The target is a 4Fe-4S ferredoxin-type domain-containing protein from Chloroflexota: MSKLFKQEPVLLHKTGPQVIQEINACIGCNECLLACPALAEPITIDRLNHETIAGSISPAVARFARTCYQCGACVSPCPVGLHRDAMMMWLKVRLIRDDWGG

The starting binder is a nanobody, numbered here straight along its chain: QVQLQESGGGLVQAGGSLRLSCAASGRTSSINTVGWFRQAPGTEREFVAAIRWEYGNTYYADSVKGRFTISIDKAKNTVYLQMNSLKPEDTAVYYCAAFAEPEPGRYASYWGQGTQVTVSS

Predicted structure:
């Protein structure tokens, strides 16, 4: 598929392997973070990507995940068509699981 | 804060090769990623290839894998796109874009004016 810019916000859930696959395609441009109305602290896309799939989540990334509106504003600016909104939902679910004993 | 100048476009027959250049100036230390994008008339701009400025990781659209190679010469602040085995469907205006973080948490993108690539059959 040659058209990658105009993804619509879709699906509220993805599996862990699907999230990993999309993160591996991220080019590190931060366009999604630039578009995000809820970002209050300096967080790079590299840090967000790493902590989304790694074993620990820093307080700053956790606060961002909890404040995310699930509005989908991050999706259309992505030049490679990633579903960042679904990744944020996956991260939110992971935070809830970690809070309940991990 | 970052200026980009593309060059190297032109007319080439199918199966031929071209090398595009993207020379960056200004605050190049703030650049995270440089990418090439293309747009044919009546279509949306599409991703072609990208390279991470500091670490050199490369990314390619499926349609160009194995045919195009992106590279960087950091001493010249220049990113290259080597395009081999060109096809008529590669005909487009090619844009260079730099994605930067000039200050922590502040993101910006900078775009060149584009260079025409035309592949005749």
């Amino acid at each position: 598929m040659s058209k990658l810019f105009k993804q619509e916000p879709v699906l509220l859930h993805k599996t862990g392997p699907q999230v990993i696959q999309e993160i591996n395609a991220c080019i590190g441009c931060n366009e999604c973070l630039l578009a995000c109305p809820a970002l209050a602290e300096p967080i790079t896309i590299d840090r967000l990507n790493h902590e989304t799939i790694a074993g620990s989540i820093s307080p700053a990334v956790a606060r961002f995940a909890r404040t995310c509106y699930q509005c989908g504003a991050c999706v259309s600016p992505c030049p490679v068509g990633l579903h960042r909104d679904a990744m944020m939902m996956w991260l939110k679910v992971r935070l809830i699981r970690d809070d309940w004993g991990g | 804060q970052v200026q980009l100048q593309e060059s190297g476009g032109g007319l080439v027959q199918a199966g031929g090769s071209l090398r595009l250049s993207c020379a960056a100036s200004g605050r190049t230390s703030s650049i995270n990623t440089v990418g090439w994008f293309r747009q044919a008339p009546g279509t949306e701009r599409e991703f072609v290839a990208a390279i991470r400025w500091e670490y050199g990781n490369t990314y390619y659209a499926d349609s160009v894998k194995g045919r195009f190679t992106i590279s960087i010469d950091k001493a010249k602040n220049t990113v290259y796109l080597q395009m081999n085995s060109l096809k008529p469907e590669d005909t487009a205006v090619y844009y260079c874009a730099a994605f930067a973080e000039p200050e922590p948490g502040r993101y910006a993108s900078y775009w060149g004016q584009g260079t025409q690539v035309t592949v005749s059959s």

The site centers on a target loop running from C26 to N30, flanked by helical residues N24, A25, E31, L33 and L34. Nearby lie the loop residues L39, P42 to T44, P79 and V80, and a helical D46. The nanobody reaches this surface with all three CDRs and part of its framework.

All structures and changes in binding described here are computed, not measured. Each variant is built on the best design so far, called the reference, and compared with it.

## Variant 1: N32T

The binder's N32, in CDR1, only grazes target G28 and N30. Here's the takeaway for N32T: predicted binding holds steady. Threonine makes a hydrogen bond to the G28 backbone, but exchanging one small polar residue for another brings no clear benefit. The reference keeps N32.

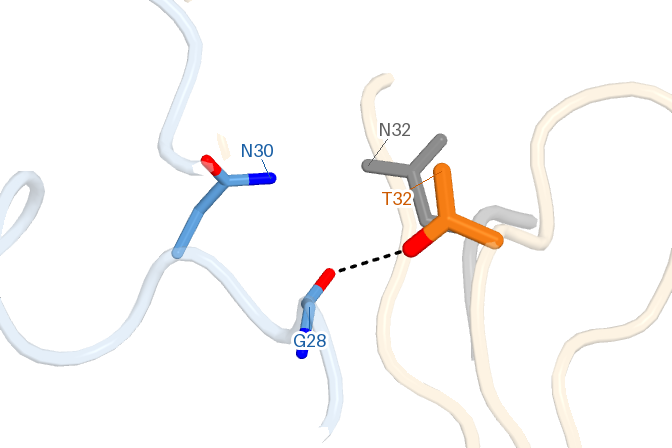
N32T near target G28 and N30, with the old side chain in gray, the new one in orange and target residues in blue. Dashes in these pictures mark polar contacts in a single prediction; the discussion ignores those that don't recur across predictions.

## Variant 2: Y59I

Y59, in the binder's CDR2, rests against target C26 and I27. Under Y59I, predicted binding is far worse. Isoleucine touches A25 and I27 but leaves C26, and new contacts from binder F47 to target P79 and binder R52 to target I27 do not compensate. A compact, branched side chain probably covers this loop less well than a broad ring.

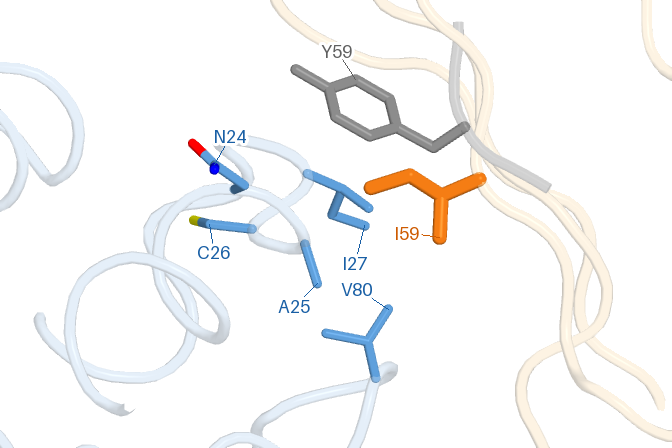
Y59I beside target A25, C26 and I27.

## Variant 3: F99G

The binder's F99, in CDR3, lies against target C29 and E31. Here's my read on F99G: a large predicted loss in affinity. The variant has no reliable docked position. Glycine removes the whole side chain and loosens the backbone, and either could unsettle CDR3.

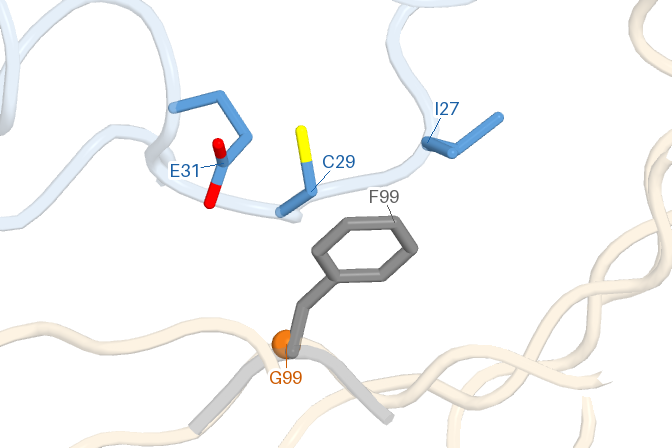
F99G overlaid on the reference pose, with target I27, C29 and E31.

## Variant 4: F99N

The same ring over target C29 and E31 now becomes a polar amide. Modelling estimates that F99N sharply diminishes binding, and again the placement is uncertain. Asparagine lacks glycine's unusual flexibility, so the missing ring is the likelier explanation for both results.

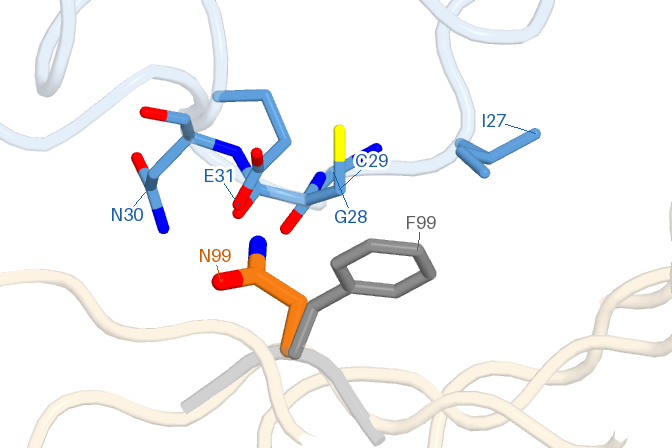
F99N overlaid on the reference pose, beside target I27 through E31.

## Variant 5: A50S and Y59L

Both substitutions fall in CDR2, where binder A50 touches target I27 and Y59 covers C26 and I27. In this variant, the bond with the target is predicted to be much weaker than in the reference. No trustworthy arrangement emerges. Serine puts a hydroxyl next to a hydrophobic side chain, and leucine removes a ring, but their effects cannot be separated.

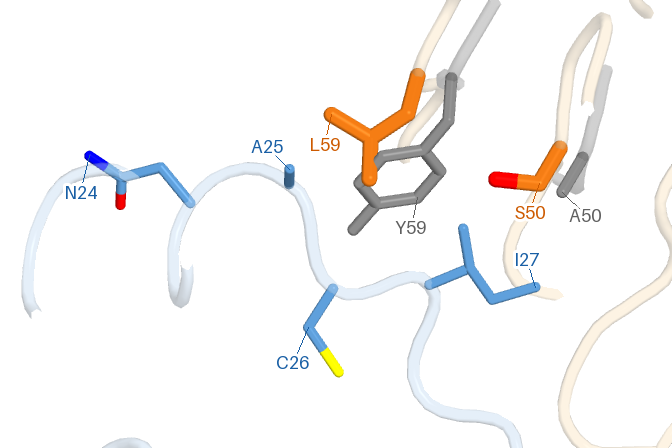
Y59L and A50S near target N24 through I27.

## Variant 6: T33A

T33, in the binder's CDR1, hydrogen bonds to the backbone of target I27 and G28 and also leans on I27. Here's the takeaway for T33A: predicted binding deteriorates badly. Alanine retains only a glancing contact with I27. Threonine seems suited to this loop because its hydroxyl can engage exposed backbone while the rest of its side chain supplies nonpolar contact.

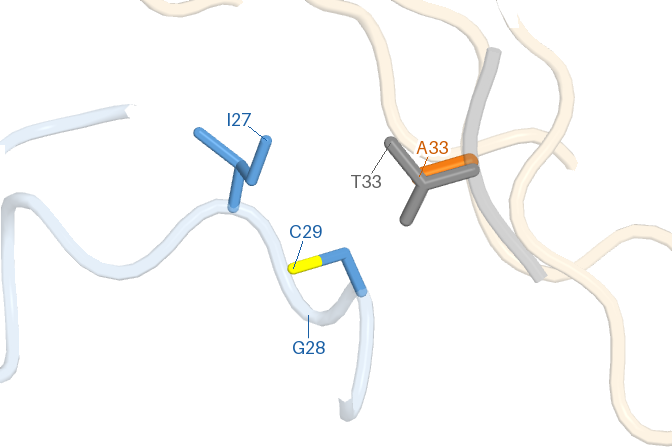
T33A with target I27, G28 and C29.

## Variant 7: R52H and F99L

Binder R52, in CDR2, forms a salt bridge with target D46, while F99 sits on C29 and E31. Under R52H and F99L together, binding is expected to be far worse. The complex cannot be placed with confidence. Histidine is shorter than arginine and mostly uncharged, and leucine is hydrophobic but not flat. Either could be responsible, so the value of the salt bridge remains unclear.

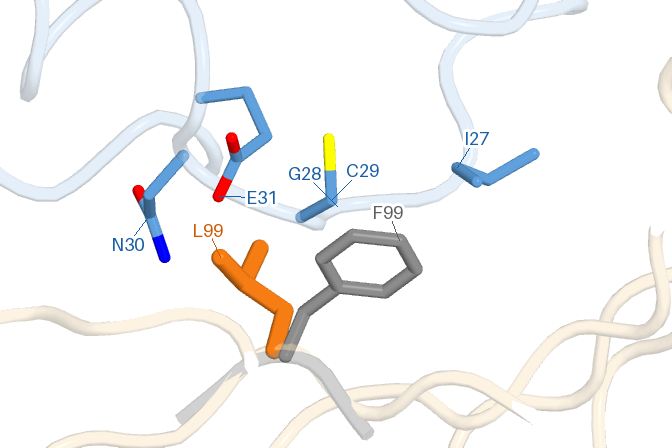
F99L overlaid on the reference pose, near target I27 through E31.

## Variant 8: F99N and Y107F

This variant alters F99, over target C29 and E31, along with Y107 in the same CDR3. That tyrosine contacts target N30, L33 and L34 and hydrogen bonds to the I43 backbone. Here's my read on the pair: a steep drop in predicted affinity. There is no dependable pose to inspect. F99N alone has a similar effect, so we learn little about Y107F.

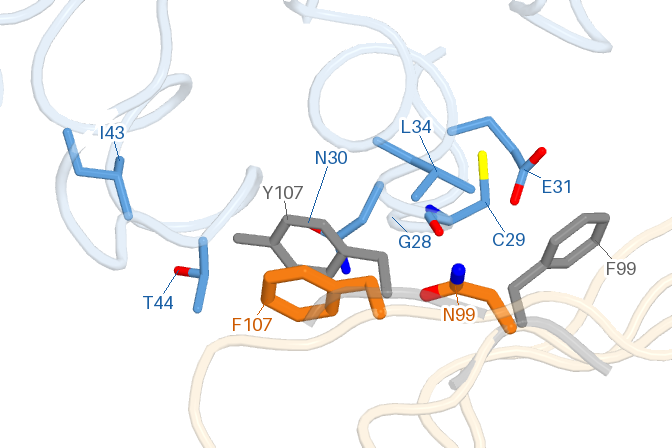
Y107F and F99N overlaid on the reference pose, with target C29, N30, E31, L34 and I43.

## Variant 9: N32Y and P102I

Binder N32 brushes target G28 and N30, and P102, in CDR3, has no consistent contact with the target. Modelling estimates that N32Y with P102I greatly diminishes binding. The docking is too uncertain to show why. Tyrosine may crowd a spot that accommodates asparagine or threonine, or losing proline may change the shape of CDR3.

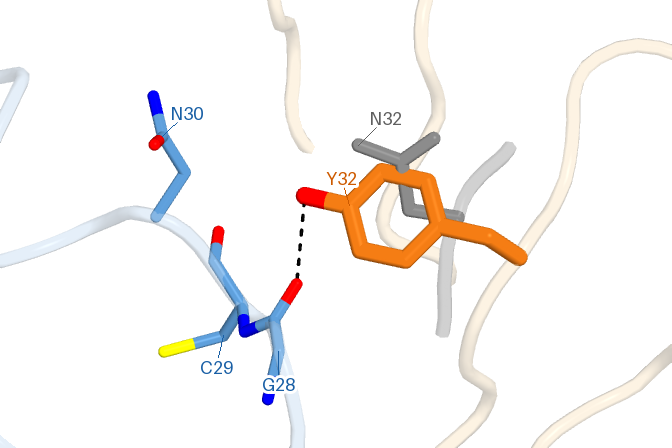
N32Y beside target G28, C29 and N30.

## Variant 10: E101Y

E101, in the binder's CDR3, makes only a faint contact with target T44. In the E101Y variant, the bond with the target is predicted to be stronger than in the reference. Tyrosine settles against N30 and T44 and hydrogen bonds to N30. The pose also shifts: binder N32 gains hydrogen bonds to target D46 and the G28 backbone, and binder F47 reaches target P79.

The ring probably fills space that glutamate leaves unused, and removing a negative charge may help at a site with acidic residues. This variant becomes the reference.

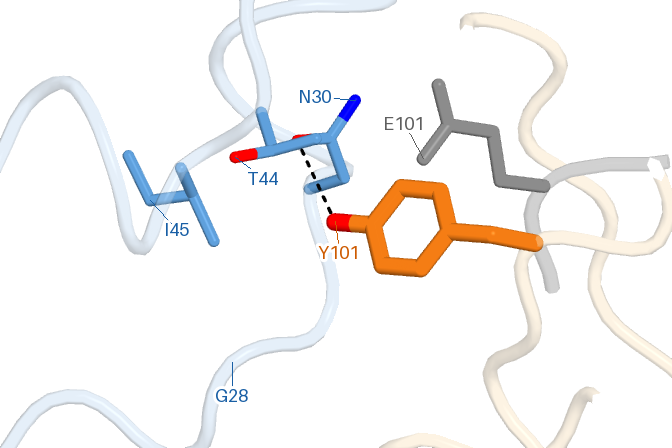
E101Y with target G28, N30, T44 and I45.

## Variant 11: A108S and S109H

Further along CDR3, binder A108 has no lasting target contact and S109 just reaches target E31. Here's the takeaway for A108S with S109H: predicted binding improves. Histidine lies against E31 and hydrogen bonds to it, while S108 stays clear of the target. A longer hydrogen bond donor facing a carboxylate is a plausible explanation, though neither substitution is tested alone. Both join E101Y in the reference.

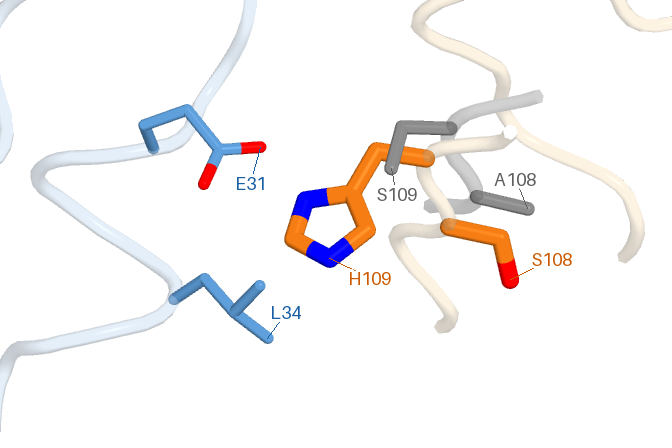
S109H and A108S near target E31 and L34.

## Variant 12: F99I

In the updated reference, binder F99 still rests on target C29 and E31. Under F99I, predicted binding is much worse, and no convincing pose is found. Isoleucine is strongly hydrophobic, so that property alone appears insufficient. The position probably needs the reach and flat face of a ring.

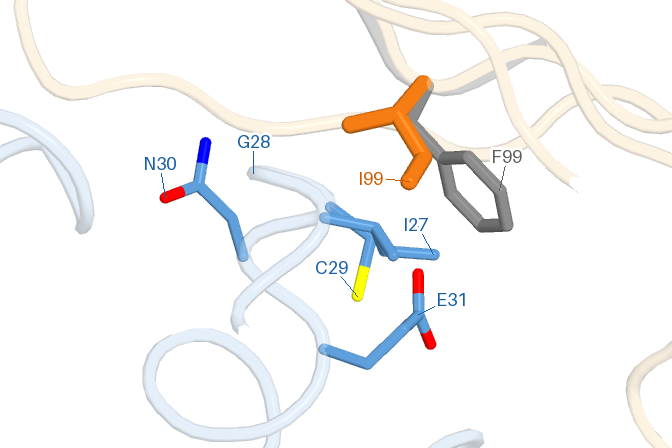
F99I overlaid on the reference pose, alongside target I27 through E31.

## Variant 13: A50F and Y59D

Binder A50 contacts target I27. Y59 now spans A25, C26 and I27 and hydrogen bonds to the C26 backbone. Here's my read on A50F with Y59D: a major loss in expected affinity. The binder's placement is unresolved. Phenylalanine may be too large for alanine's space, while aspartate replaces a ring with a charge beside nonpolar residues. Either or both could matter.

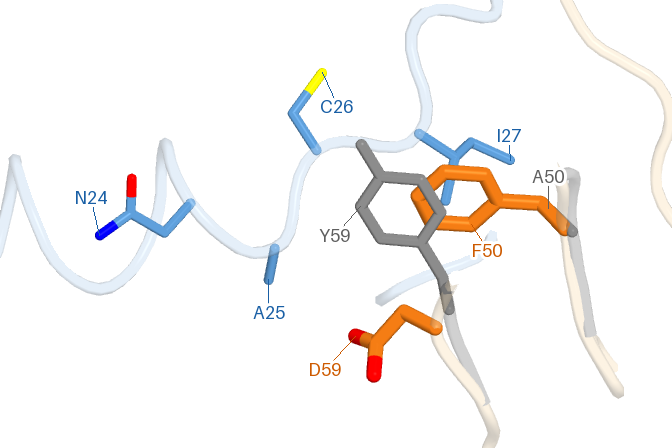
Y59D and A50F overlaid on the reference pose, with target N24 through I27.

## Variant 14: A50R and F99K

Here the binder's A50, against target I27, and F99, against C29 and E31, both become long, positively charged residues. Modelling estimates that the pair severely diminishes binding, leaving no credible docked structure. Lysine might in principle pair with E31, but every replacement of F99 tested alone fares poorly. Arginine may also crowd I27, although its share of the loss is unknown.

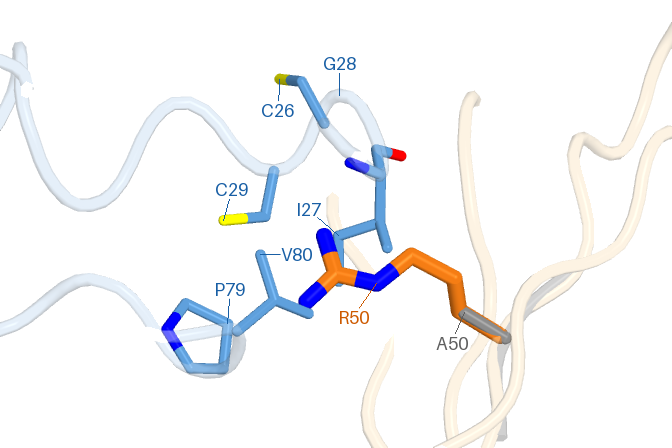
A50R overlaid on the reference pose, near target C26 through C29, P79 and V80.

## Variant 15: N32T and Y107F

In the reference, binder N32 hydrogen bonds to target D46 and the G28 backbone. Y107 touches N30, L34 and L39 and hydrogen bonds to the I43 backbone. With N32T and Y107F, the bond with the target is predicted to be stronger than in the reference.

T32 keeps the G28 bond but not the one to D46. F107 gives up the I43 bond and lies on N30, L33 and L34. Elsewhere, binder T33 gains a bond to the G28 backbone, while R52 loses its bonds to the backbone of C26 and I27.

A nonpolar ring may suit the two leucines, but the contacts do not fully explain the gain. N32T is neutral in the starting design, which hints at Y107F without isolating it. Both are carried forward.

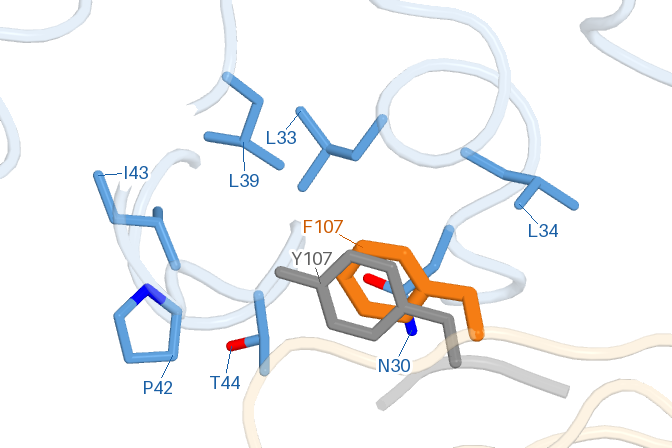
Y107F among target N30, L33, L34, L39 and I43.

## Variant 16: F107I

The binder's F107 sits against target N30, L33 and L34. Here's the takeaway for F107I: predicted binding deteriorates sharply. Isoleucine holds no stable contact with the target. Binder P102 picks up target N30, but T33 loses its bond to the G28 backbone and P104 leaves target P42. Tyrosine and phenylalanine both reach this patch, suggesting that an aromatic ring helps keep CDR3 seated. The reference keeps F107.

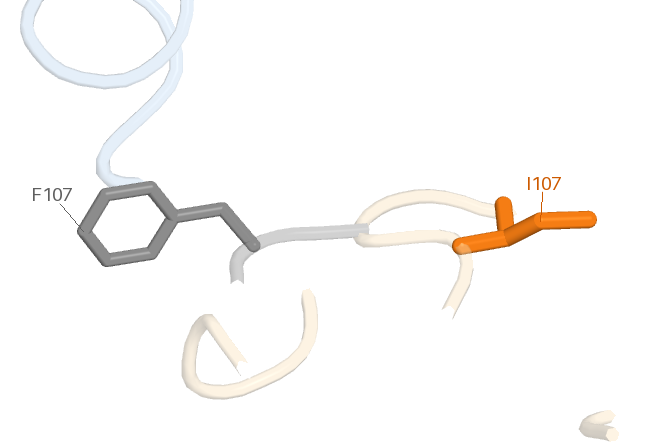
F107I with the previous binder overlaid on the new pose, and no target residue near enough to draw.

## The final design and its site

The best design carries N32T, E101Y, Y107F, A108S and S109H: QVQLQESGGGLVQAGGSLRLSCAASGRTSSITTVGWFRQAPGTEREFVAAIRWEYGNTYYADSVKGRFTISIDKAKNTVYLQMNSLKPEDTAVYYCAAFAYPEPGRFSHYWGQGTQVTVSS

Its modelled interface is confident, and it is predicted to bind far better than the starting nanobody.

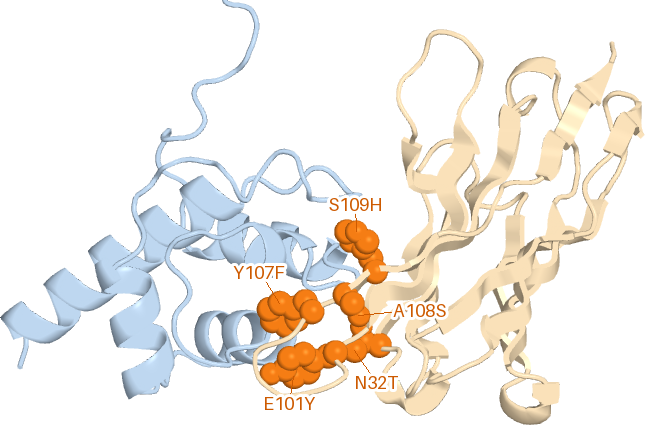
The final complex, with the target in pale blue, the binder in pale orange and side chains changed from the start as orange spheres.

Around target I27 and G28, the predictions favor nonpolar cover combined with hydrogen bonds to the backbone. Binder T33 supplies both, T32 adds a bond to G28, and F47, A50 and Y59 surround I27. At the edges, binder R52 pairs with target D46, and framework F37 and F47 meet P79 and V80.

From CDR3, the predictions favor rings: F99 on target C29 and E31, Y101 on T44, and F107 on N30, L33 and L34. They also favor the design in which H109 offers E31 a hydrogen bond.

The clearest things to avoid, by these predictions, are replacing the rings at binder positions 59, 99 and 107 with smaller or branched side chains, and trimming T33 to alanine. Keeping A50, R52 and P102 and avoiding bulk at 32 is prudent, but less certain, because those changes appear only in pairs.